Student: How does a binder grip a site that mixes greasy side chains, scattered charges and a strand whose backbone offers hydrogen bonds? That is the problem posed by the Eubacterium UPF0102 protein DW006_06585.

The target sequence: MILRGTMNTRKVGGFYEKKAIEYLKKENFKIIASNYSCKIGEIDVIASKEDTLHFIEIKYRKNLMYGNPLEAVNYRKQQKIYKTAMWFLNENQIFMDFQCSFDVIAITEEQIRYIYNCFGVM

The starting nanobody: QLQLVESGGGLVQAGGSMRLSCAASGSFDDTIDGWHRQAPGKQRELVAAIYGRHTSYDDSVKGRFTISRDNTKNTVYLQMNSLKVEDTAVYYCARDVLGTNGEYYWGQGTQVTVSS

Tutor: All the structures and outcomes here are computed predictions, and none is a measurement. Numbering runs sequentially along each chain, without an antibody scheme. Each step changes the parent, meaning the best binder so far. At the start, CDR1 lies against target Lys30 and Phe95, CDR2 reaches target Asp51 and Phe98, and CDR3 and the framework meet the target's N-terminus.

Student: Is this binder improved by D30L, R53Y, D96G and Y104F?

Tutor: It appears not; predicted binding worsens. In the parent, binder Asp30 and Arg53 form salt bridges with target Lys30 and Asp51, while binder Asp96 and Tyr104 rest against target Ile2. Leucine and tyrosine cannot supply those charges, which may hurt, but the variant has no reliable pose and no single change can be blamed.

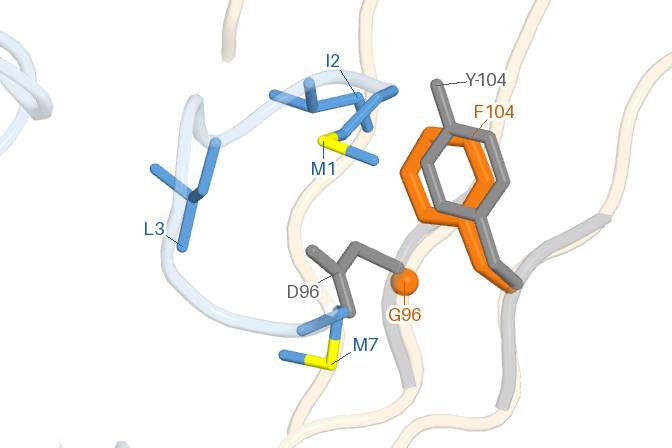
Y104F and D96G overlaid on the parent's pose, with old side chains gray, new ones orange, and target Met1, Ile2, Leu3 and Met7 blue. The close-ups each come from a single predicted structure, whose polar contacts are dashed; a bond that most other predictions lack is treated as absent in the text.

Student: Is the variant with I50M, H54F, T55F and G99L predicted to be the better binder?

Tutor: No, predicted worse. Binder His54 hydrogen-bonds to target Asp51, which a phenylalanine side chain cannot do. Binder Gly99 pairs backbone to backbone with target Ile31, a close approach that leucine might obstruct. Both explanations are inferences, since the variant's placement is uncertain.

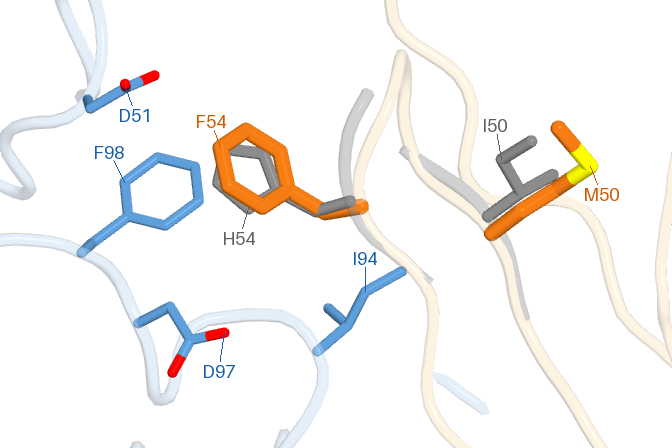
H54F and I50M near target Asp51, Ile94 and Phe98.

Student: Hypothetically, would A94I, L98I, N101W and G102E make binding worse or better?

Tutor: Worse, by prediction. These CDR3 positions only graze the target in the parent, and the variant has no dependable pose, so contacts don't explain the result. The added bulk may disturb the loop's shape.

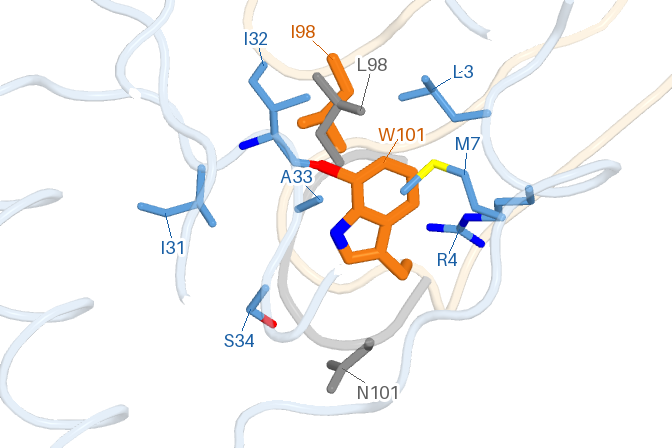
N101W and L98I with target Leu3, Met7, Ile31 and Ile32.

Student: Would the binder bind better or worse after Y104S?

Tutor: Better, as modelled, and Y104S is carried forward. The tyrosine in CDR3 lies against target Met1 and Ile2. Serine keeps only the Met1 contact, while binder Asp96 now reaches that methionine too. Perhaps the smaller side chain gives the target's N-terminus room to settle.

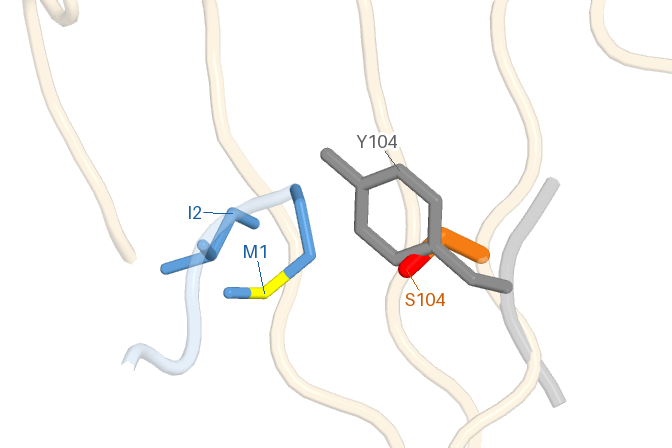
Y104S beside target Met1 and Ile2.

Student: Is it true that D30Y, D33V, G34M and H54N would leave binding unaffected?

Tutor: No, predicted binding drops sharply, and no clear pose emerges. The changes remove the charge paired with target Lys30 and the histidine ring against target Asp51 and Phe98. Binder Asp33 and Gly34 scarcely reach target Ile2, so replacing them might instead disturb the nanobody's own structure.

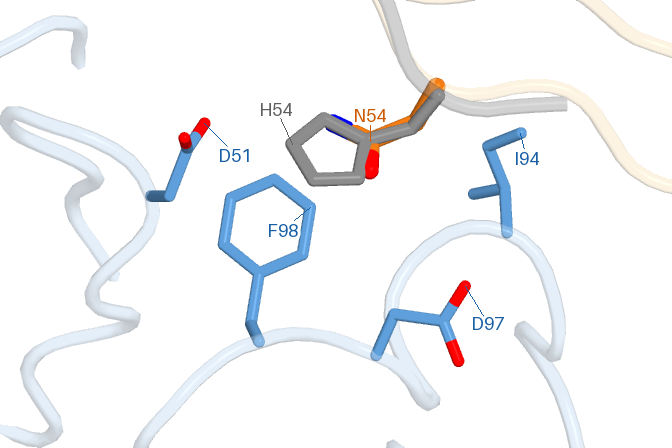
H54N overlaid on the parent's pose, near target Asp51 and Phe98.

Student: Is this binder improved by I50P alone?

Tutor: It appears not; computed binding is far worse. Ile50 in CDR2 only brushes target Ile94, so that contact hardly accounts for it. Proline restricts the backbone and removes its amide hydrogen, possibly misplacing the binder's neighbouring Tyr51, though there is no trustworthy pose to confirm that.

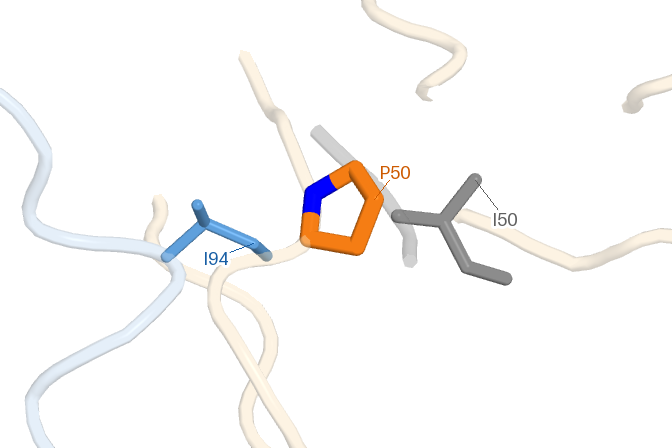
I50P overlaid on the parent's pose, beside target Ile94.

Student: Is the variant with D30Y, I32E, Y51F and H54N the better binder?

Tutor: No, predicted much worse, with its placement unresolved. Binder Ile32 sits among target Ile2, Leu3 and Phe95, an unwelcoming setting for charged glutamate. The other changes remove or alter polar groups that engage target Lys30, Ser48 and Asp51. Any of these could contribute.

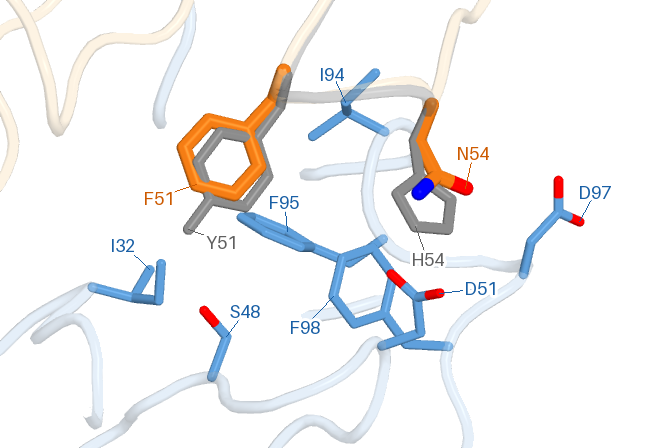
Y51F and H54N overlaid on the parent's pose, with target Ser48, Asp51, Phe95 and Phe98.

Student: Would G102P make this binder worse or better?

Tutor: Better, by prediction, so it joins Y104S in the parent. Gly102 in CDR3 has no lasting target contact, whereas proline rests against target Met1. The salt bridge from binder Asp30 to target Lys30 disappears, but a stiffer loop and added nonpolar surface may outweigh that.

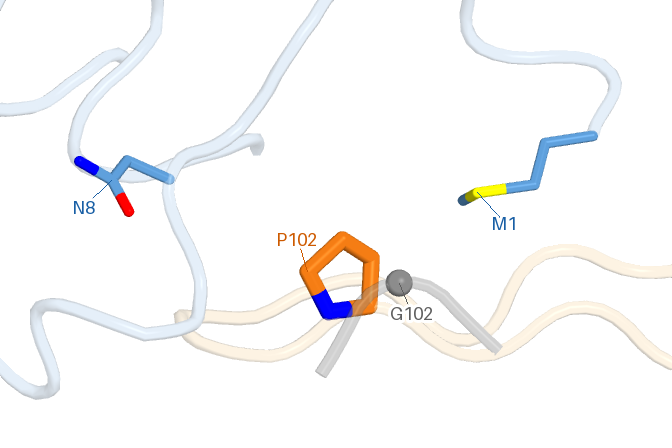
G102P near target Met1 and Asn8.

Student: Would the binder bind better or worse after S56N?

Tutor: Neither; it is expected to be similar, and the parent stays. Ser56 in CDR2 touches target Ile94, and the longer asparagine also reaches Gln93 on the same target helix. The extra contact brings no evident benefit.

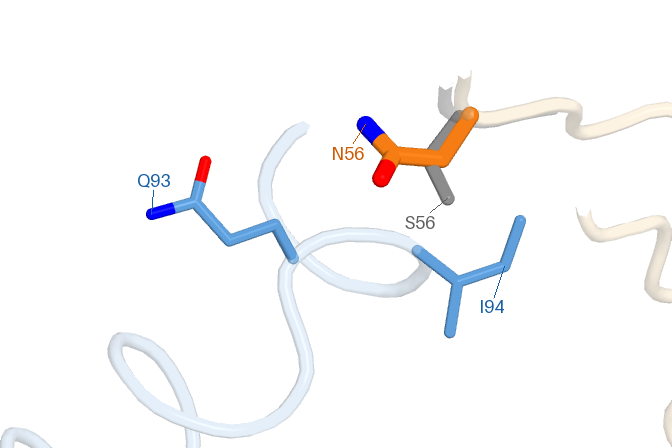
S56N beside target Gln93 and Ile94.

Student: Is it true that T100V would leave binding unaffected?

Tutor: Yes, essentially unaffected in the prediction, so it is not adopted. Valine swaps threonine's hydroxyl for a methyl in CDR3. It stops packing against target Ser34, but keeps the backbone hydrogen bond to that serine and the contact with target Ile21. The hydroxyl seems dispensable.

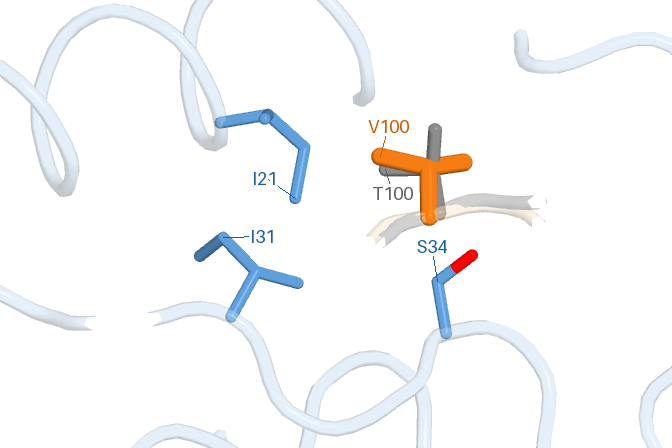
T100V with target Ile21, Ile31 and Ser34.

Student: Is this binder improved by D96T?

Tutor: It appears not; modelled binding is about the same. Asp96 in CDR3 touches target Met1 and Ile2 and hydrogen-bonds to the backbone of target Ile2 and Leu3. Threonine simply leans on Leu3. Meanwhile binder Pro102 moves from target Met1 to Met7 and Ala33, and binder Thr100 gains a backbone pairing with target Ser34. Gains and losses may cancel.

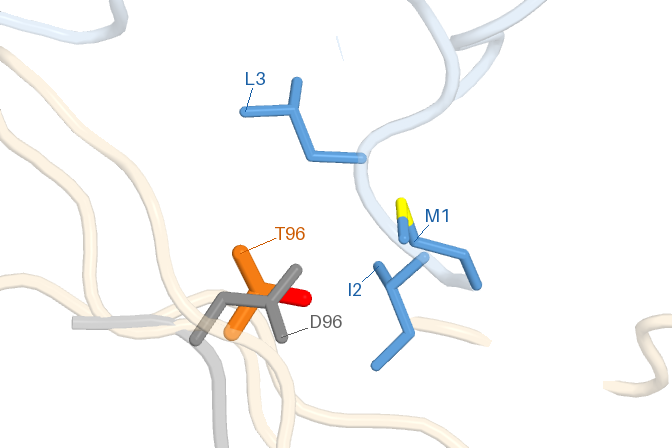
D96T beside target Met1, Ile2 and Leu3.

Student: Is the variant with only Y51F predicted to be the better binder?

Tutor: No, predicted far worse, and it cannot be placed reliably. Tyr51 in CDR2 nestles among target Ile32, Ile94, Phe95 and Phe98 and hydrogen-bonds to target Ser48. Phenylalanine lacks only the hydroxyl, which suggests that this polar tip helps seat the ring in its greasy surroundings.

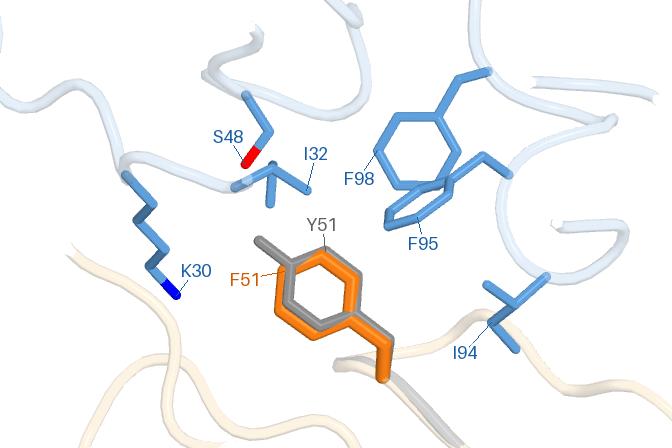
Y51F overlaid on the parent's pose, among target Ile32, Ser48, Ile94, Phe95 and Phe98.

Student: Hypothetically, would H54R make binding worse or better?

Tutor: Neither, as computed. Arginine in CDR2 turns histidine's hydrogen bond with target Asp51 into a salt bridge and still lies against target Phe98. Binder Gly99 also gains a backbone bond to target Ile32. Either side chain seems able to offer a donor and a flat face, and the parent keeps histidine.

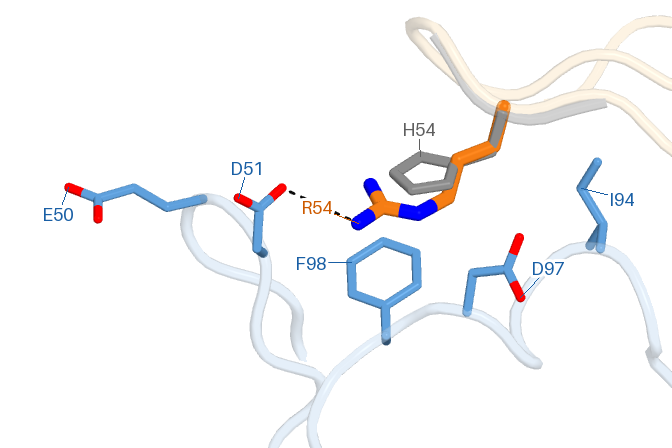
H54R near target Glu50, Asp51, Asp97 and Phe98.

Student: Would the binder bind better or worse after H54R, D96V, E103A and S104A together?

Tutor: Worse, according to the prediction. Binder Arg54 again pairs with target Asp51, but Val96 and Ala104 in CDR3 let go of the target's N-terminus, and position 103 has no steady contact either way. Binder Tyr51 also loses target Ile32 and Ser48. Since H54R alone is neutral, the CDR3 changes or the combination probably account for the drop.

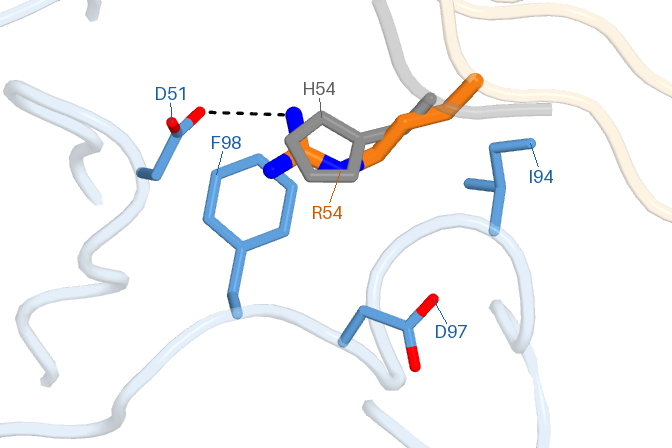
H54R with target Asp51, Ile94, Asp97 and Phe98.

Student: Is it true that D30Q, A49V, Y51D and N101I would leave binding unaffected?

Tutor: No, binding is expected to fall steeply, with no credible pose. Binder Asp30 touches target Lys30, while binder Ala49 and Asn101 are marginal. Y51D puts a short, charged side chain where a ring meets target Phe95 and Phe98. That makes it the likeliest cause, though it is not isolated.

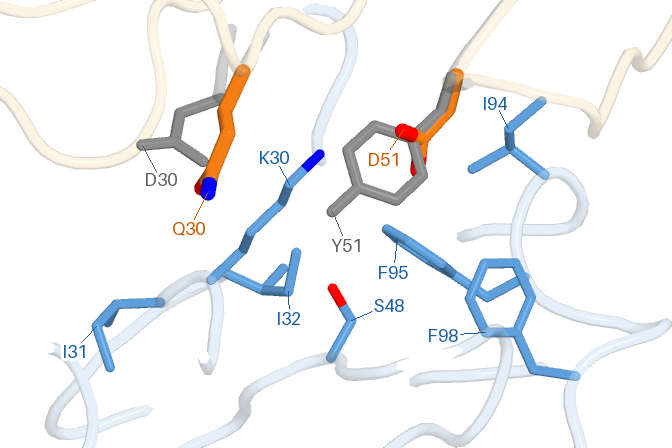
Y51D and D30Q overlaid on the parent's pose, with target Lys30, Ser48, Phe95 and Phe98.

Student: Is this binder improved by R53N, D96M, T100L and S104V?

Tutor: It appears not; predicted binding is comparable, and the parent stands. The pose shifts: binder Asn53 loses arginine's salt bridge to target Asp51, and binder Val104 leaves target Met1. Binder Met96 meets target Ile2 and Met7, binder Leu100 reaches target Val12, and framework His36 and Leu46 engage target Leu3, which may compensate. Binder Tyr51 loses target Ile32 and Ser48 here too, so that hydrogen bond is not essential in every pose.

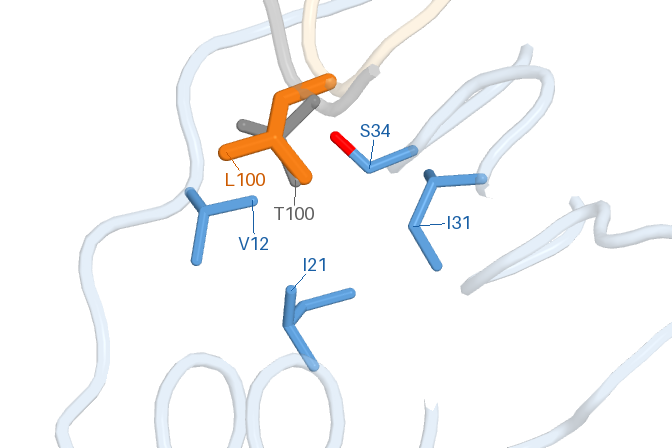
T100L with target Val12, Ile21, Ile31 and Ser34.

Student: Is the variant with D30N, S56N, D96T and T100V the better binder?

Tutor: Yes, predicted better, and all four changes enter the parent. Binder Asn30 still touches target Lys30 and adds a hydrogen bond to the backbone of target Ile31; its amide can donate where aspartate cannot. Binder Asn56 reaches target Gln93, and binder Gly99 and Val100 gain backbone pairings with target Ile32 and Ser34. Binder Thr96 only skims the target's N-terminus. Closer pairing with the strand may explain the gain. The other three changes are neutral singly, but D30N is never tried alone, so the credit belongs to the set.

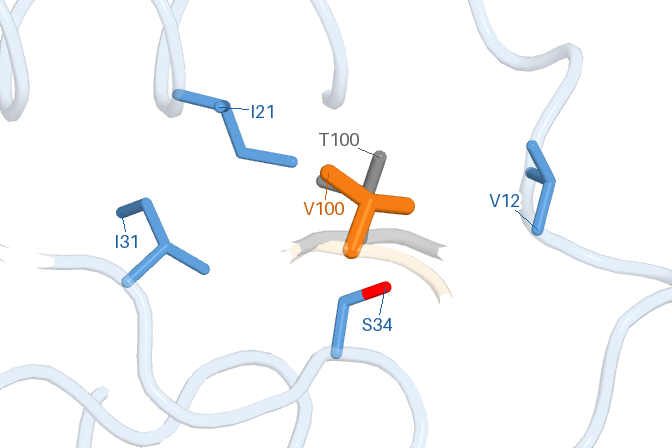
T100V near target Val12, Ile21, Ile31 and Ser34.

Student: Would T96S make this binder worse or better?

Tutor: Neither, by prediction, so threonine stays. Binder Thr96 hardly reaches target Ile2 and Leu3, and serine makes no persistent contact. The lost methyl apparently contributes little.

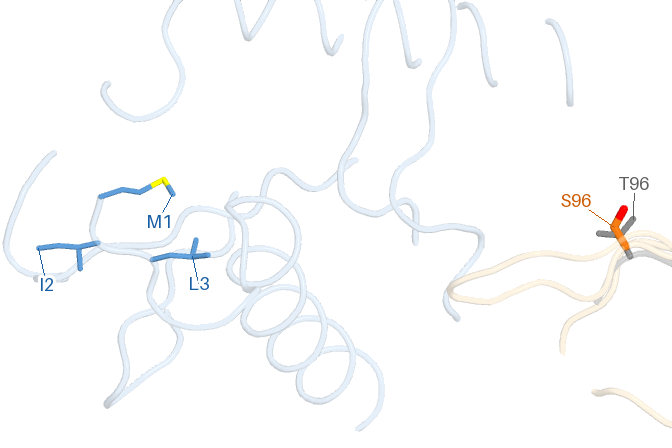
T96S beside target Met1, Ile2 and Leu3.

Student: Which design ranks best overall?

Tutor: The one carrying D30N, S56N, D96T, T100V, G102P and Y104S. It is predicted to bind far better than the start, with a confidently modelled interface.

Its sequence: QLQLVESGGGLVQAGGSMRLSCAASGSFDNTIDGWHRQAPGKQRELVAAIYGRHTNYDDSVKGRFTISRDNTKNTVYLQMNSLKVEDTAVYYCARTVLGVNPESYWGQGTQVTVSS

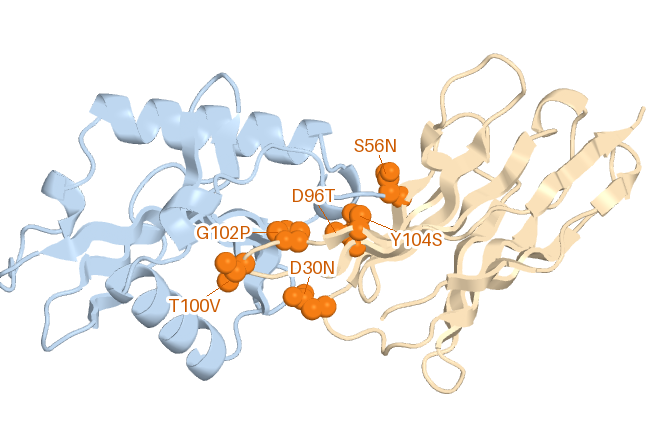
The final complex, with the target pale blue, the binder pale orange and side chains that differ from the start as orange spheres.

Student: So what does this target want from a binder?

Tutor: In CDR2, the predictions favor Tyr51, hydroxyl included, against target Ser48, Ile94, Phe95 and Phe98. Nearby, binder Arg53 and a histidine or arginine at 54 suit the acidic target Asp51.

Along the target strand from Lys30 to Ser34, they favor hydrogen bonds to the backbone, supplied by binder Asn30's side chain and the main chain of binder Gly99 and Val100. Nonpolar contacts surround these: binder Ile32 on target Phe95, binder Val100 on target Ile21, and binder Leu98 and Pro102 on target Leu3. Proline is preferred to glycine at binder position 102, and serine to tyrosine at 104, while 56, 96 and 100 tolerate alternatives.

The clearest things to avoid in the binder are phenylalanine at 51 and proline at 50. Charge at its positions 32 or 51 and bulk at 99 also look unfavorable, though that evidence comes only from combined changes.